The starting design was a 71-residue minibinder that lay with its first two helices against large ribosomal subunit protein uL24 from Thermosipho melanesiensis.

Target sequence: MARKIKKGDTVKVLSGKDKGKTGEVVTVIPKEDKVVVRGVNIVKRHQRPNAQMRQGGIIEKEAPIYVCKVALVCPSCGQATRVGFRFLDDGRKVRYCKKCGEVIDK

Starting binder sequence: SHERMAKSFERLLDAIDDELDEEILEQYADMFDKMMEPGVSEATKERLAQSALSKVPARHHSDVRDFFRNN

All structures and binding outcomes described here were computational estimates, and none was measured. On binder helix 1, E10, D14 and D17 formed salt bridges with a basic patch made of target K4, R82 and K98. Helix 2 covered target L14 with L25, E26 and A29, while binder A6, F9, F32 and M36 gathered around target Y66 and C68. Each candidate was compared with the reference, meaning the best design up to that point.

The first candidate carried E26→I, replacing a helix 2 glutamate that rested against target L14 and K19. Predicted affinity was essentially unchanged, and the starting design remained the reference. The isoleucine touched only target L14, so any benefit from a nonpolar side chain may have been offset by the lost contact with K19.

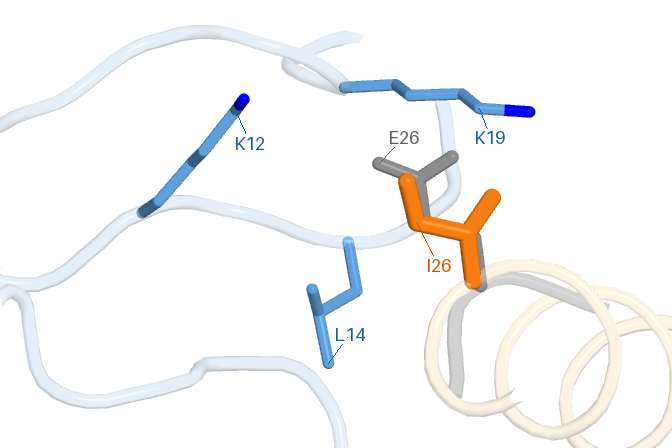
E26→I is shown with the old side chain in gray, the new one in orange, and target K12, L14 and K19 in blue. Throughout, dashed lines are the polar contacts of just the one model drawn; the text goes by what most predictions agree on, which may be fewer bonds.

E3→R reversed the charge of a helix 1 residue that sat close to target E32, another acid. The mutation was predicted to boost binding, and this candidate became the reference. The arginine formed a salt bridge with target D33, hydrogen-bonded to the backbone of K31 and lay along K31, E32 and D33. It also made a backbone hydrogen bond with target Y66, although binder F32 lost touch with that tyrosine. Exchanging repulsion for attraction at an acidic patch probably accounted for the gain.

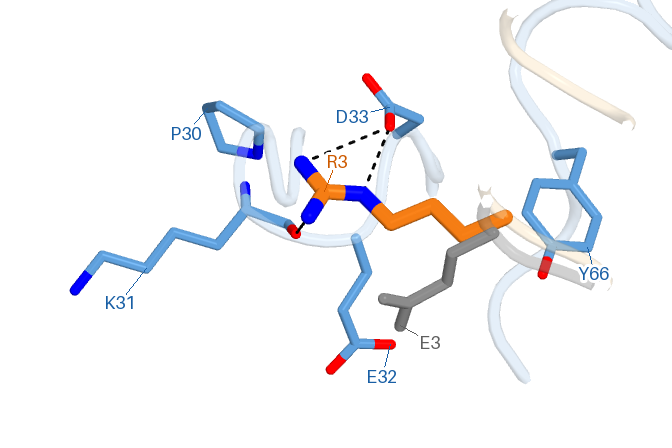
E3→R is shown beside target P30, K31, E32, D33 and Y66.

E26→F put an aromatic ring in place of the glutamate next to target L14 and K19. The candidate scored about level with the reference and was not retained. The ring spread across target K12, L14, K19 and G20, but binder D17 and L25 both lost their contacts with target R82. Such losses may have cancelled the value of the wider coverage.

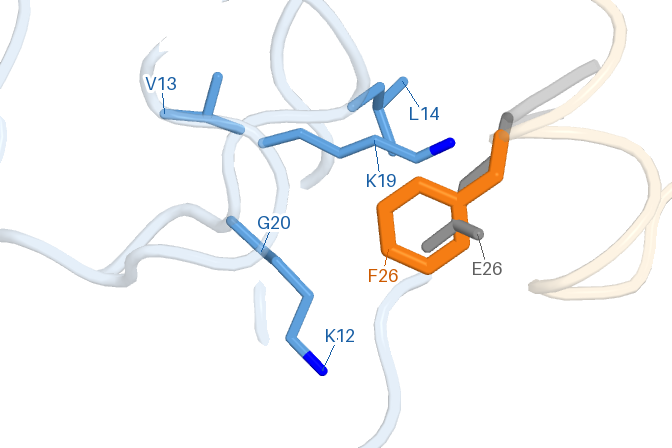
E26→F is shown among target K12, V13, L14, K19 and G20.

In the loop between the two interface helices, D21→E lengthened an aspartate that only grazed target K99. Predicted affinity fell, and D21 was kept. The glutamate found no stable partner on the target. Contacts also shifted along helix 1, where R3 lost its salt bridge to target D33, and E10 lost its bridge to target K4 and approached the like-charged D33. The aspartate may therefore have mattered indirectly, by shaping the loop and so positioning the helices.

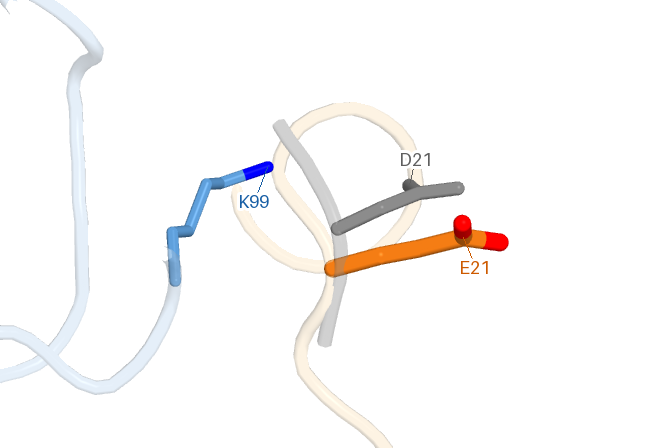
D21→E is shown near target K99.

E22→W replaced a helix 2 glutamate that paired with target K12 and leaned on A80. The result was a poorer predicted binder and was set aside. Tryptophan made contact with target K12, L14 and A80 but could not supply the salt bridge, and the backbone hydrogen bond between binder A29 and target S15 disappeared. The added nonpolar surface apparently did not repay the lost charge pair, even with a new bridge from binder E26 to target K19.

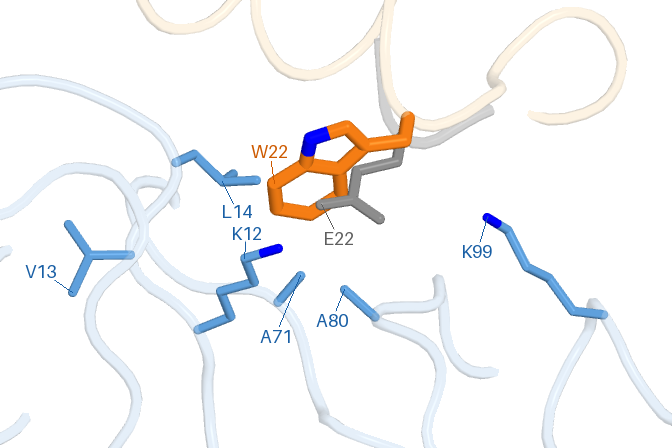
E22→W is shown with nearby target residues, including K12, L14 and A80.

E26→M exchanged the glutamate lying on target L14 and K19 for a flexible, uncharged side chain. Predicted affinity rose, and M26 joined R3 in the reference. Methionine kept both contacts and also reached target K12. Its unbranched chain plausibly fitted well between the leucine and the hydrocarbon stems of the two lysines. Phenylalanine had reached the same residues without a gain, however, so the contacts alone did not explain the difference.

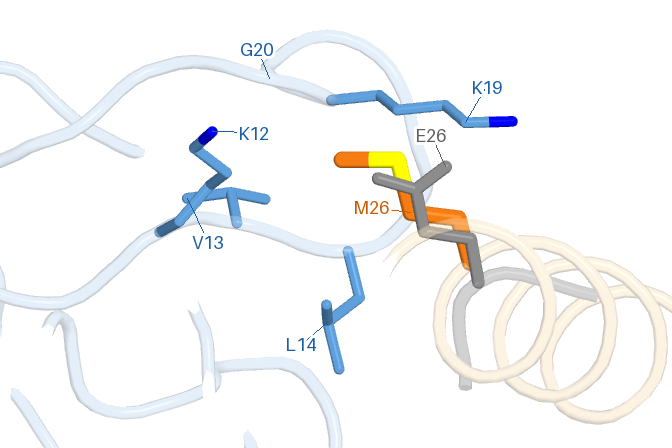
E26→M is shown against target K12, V13, L14, K19 and G20.

The adjacent mutation L25→M altered a leucine whose only target contact in the reference was L14. This candidate was superior by the score and became the reference, now carrying R3, M25 and M26. The methionine stayed on target L14 and extended to A71, A80, T81 and R82, with no contacts changing elsewhere. Its longer reach most likely let it fill a largely nonpolar recess that the branched leucine had left partly empty.

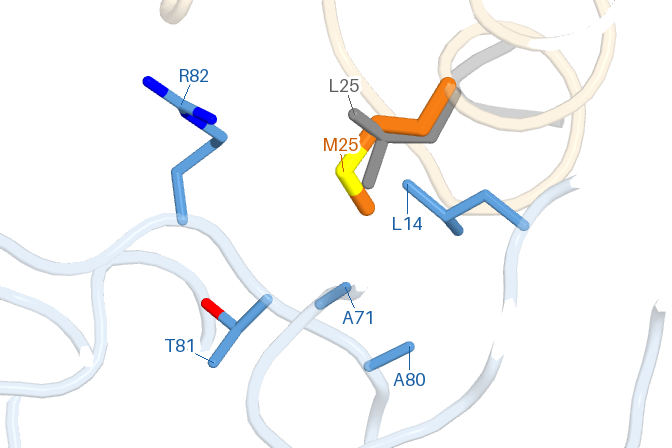
L25→M is shown with target L14, A71, A80, T81 and R82.

D63→E changed a helix 4 residue that had no consistent contact with the target. It was predicted to be harmless but brought no advantage, so the reference stood. The glutamate likewise stayed clear of the target, which fitted a neutral result for a conservative change outside the interface.

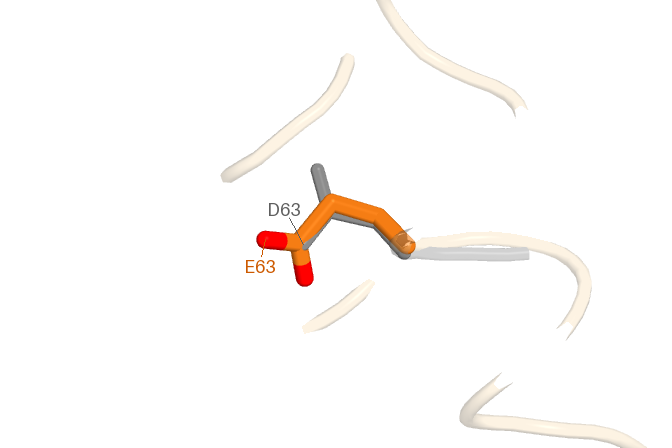
D63→E is shown with no target residue near enough to be drawn.

On helix 1, D17→E added a methylene group to an aspartate that lay against target K98 and formed a salt bridge with it. Predicted binding held steady, and the mutation was not adopted. The glutamate bridged to target K4, R82 and K98, and binder D18 also paired with K98, but binder E10 lost its bridge to K4. The acids seemed to be sharing the same few basic partners, so that extra pairings added little.

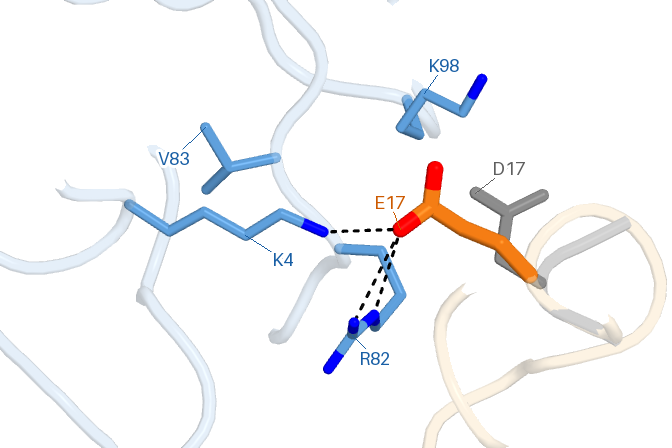
D17→E is shown beside target K4, R82, V83 and K98.

K7→R substituted one basic residue for another at a helix 1 position that touched target D33 and paired with its charge. The candidate was neither a better nor a poorer predicted binder, and K7 stayed. Arginine reproduced the lysine's interactions, while binder R3 lost some contact with target Y66. Either positive side chain appeared adequate here.

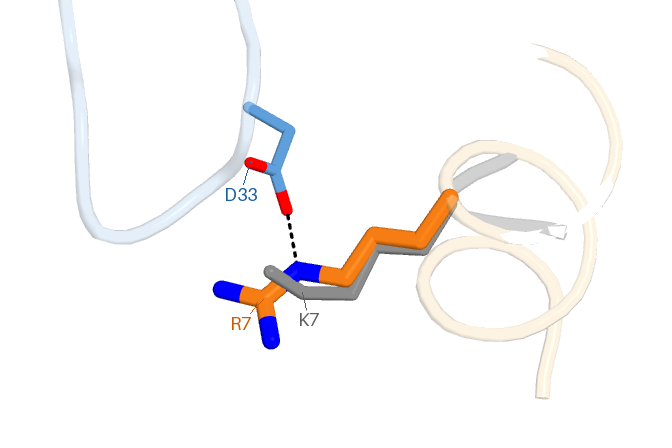
K7→R is shown next to target D33.

F9→M removed a helix 1 aromatic ring that sat against target C68. There was no appreciable change in predicted affinity, and the reference was kept. Methionine preserved the contact with C68, amid some rearrangement of the charged residues on the same helix. This suggested that nonpolar cover of the cysteine mattered more than the ring itself.

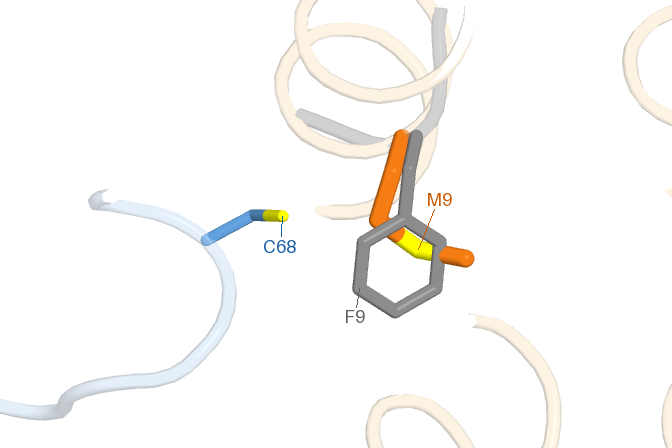
F9→M is shown next to target C68.

M26→F replaced the methionine spanning target K12, L14 and K19, this time placing phenylalanine beside binder M25. By the score the two designs were comparable, and M26 was retained. The ring touched target L14 and K19 but not K12. Because phenylalanine had earlier been level with glutamate, methionine's edge at this position may have been modest or dependent on its neighbors.

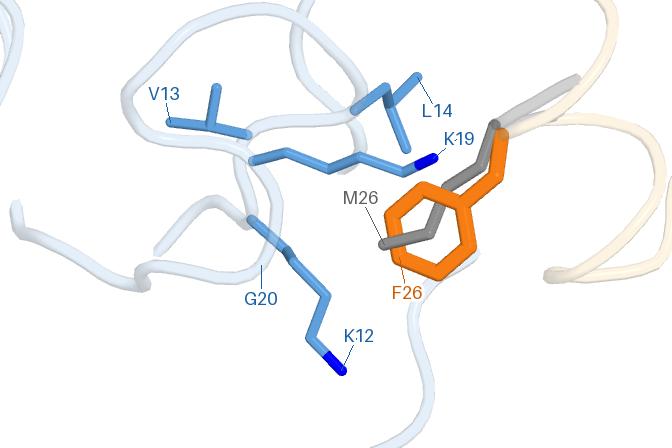
M26→F is shown among target K12, V13, L14, K19 and G20.

L20→A shortened a loop leucine that rested on target R82 and made a backbone hydrogen bond with K99. The mutation was predicted to be neutral and was not carried forward. Alanine only brushed those two residues, while binder E10 gained contact with target C68, D17 gained contact with target R82, and A29 recovered its hydrogen bond with target S15. Either these adjustments compensated or the leucine had contributed little.

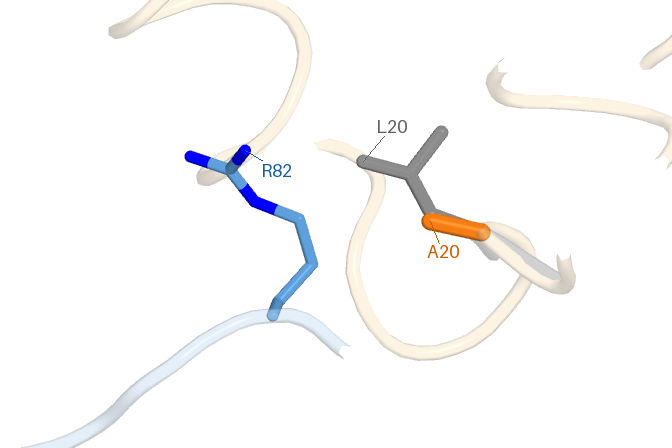
L20→A is shown near target R82.

L13→W introduced a much larger side chain where a helix 1 leucine met target R82. It was predicted to diminish binding, and L13 was kept. Tryptophan contacted target C68 and R82 and made hydrogen bonds involving the backbone at both, and further backbone hydrogen bonds appeared nearby. However, binder E10 lost its salt bridges to target K4 and R82, and binder D14 lost its bridge to R82. The bulky ring probably disrupted a charge network worth more than the new contacts.

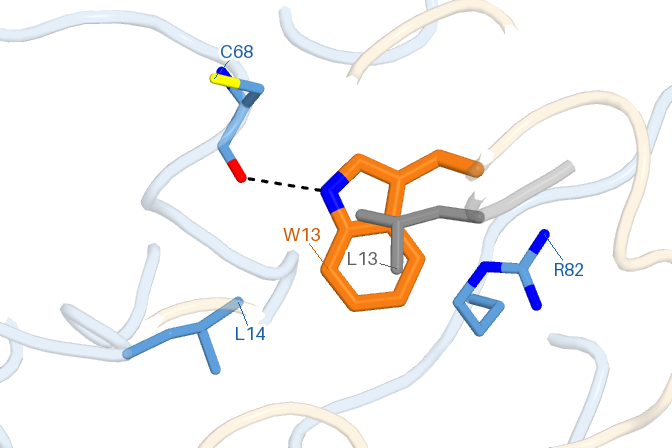
L13→W is shown with target L14, C68 and R82.

The best design of the series carried E3→R + L25→M + E26→M. It was a far better predicted binder than the starting design, and its interface was modelled with confidence.

Final binder sequence: SHRRMAKSFERLLDAIDDELDEEIMMQYADMFDKMMEPGVSEATKERLAQSALSKVPARHHSDVRDFFRNN

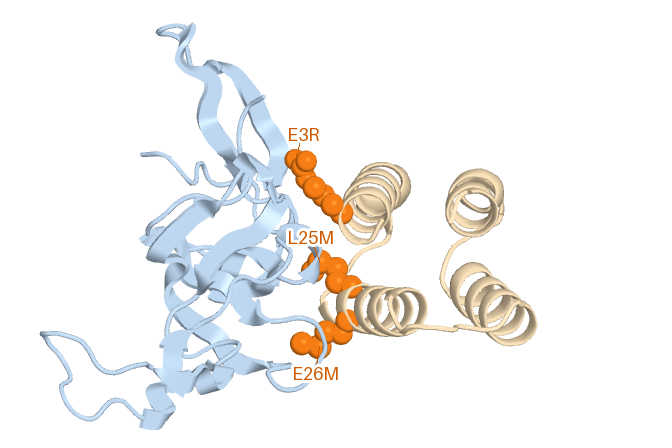
The whole final complex is shown with the target in pale blue, the binder in pale orange and the side chains that differ from the start as orange spheres.

Overall, the predictions favored a binder that matched two oppositely charged patches on the target and covered the nonpolar surface beside them. On helix 1, this meant arginine at position 3 and lysine or arginine at position 7, facing the acidic patch of target E32 and D33. Acids at positions 10, 14 and 17 answered target K4, R82 and K98, with either acid serving at 17 and leucine preferred to tryptophan at 13. On helix 2, the predictions favored methionine at 25, reaching from target L14 toward A71 and A80, and methionine at 26, where phenylalanine was comparable alongside M25. Binder E22, D30 and D33 bordered this patch with salt bridges to target K12, K19 and K69, respectively. Nonpolar residues at 6, 9, 32 and 36 covered target Y66 and C68, although only position 9 was varied.

The predictions disfavored an acid facing target E32, tryptophan at 13 or 22 where it cost salt bridges, and lengthening of the loop aspartate at 21. Added contacts tended to raise predicted affinity when they suited the local surface and left most of the existing charge pairs in place.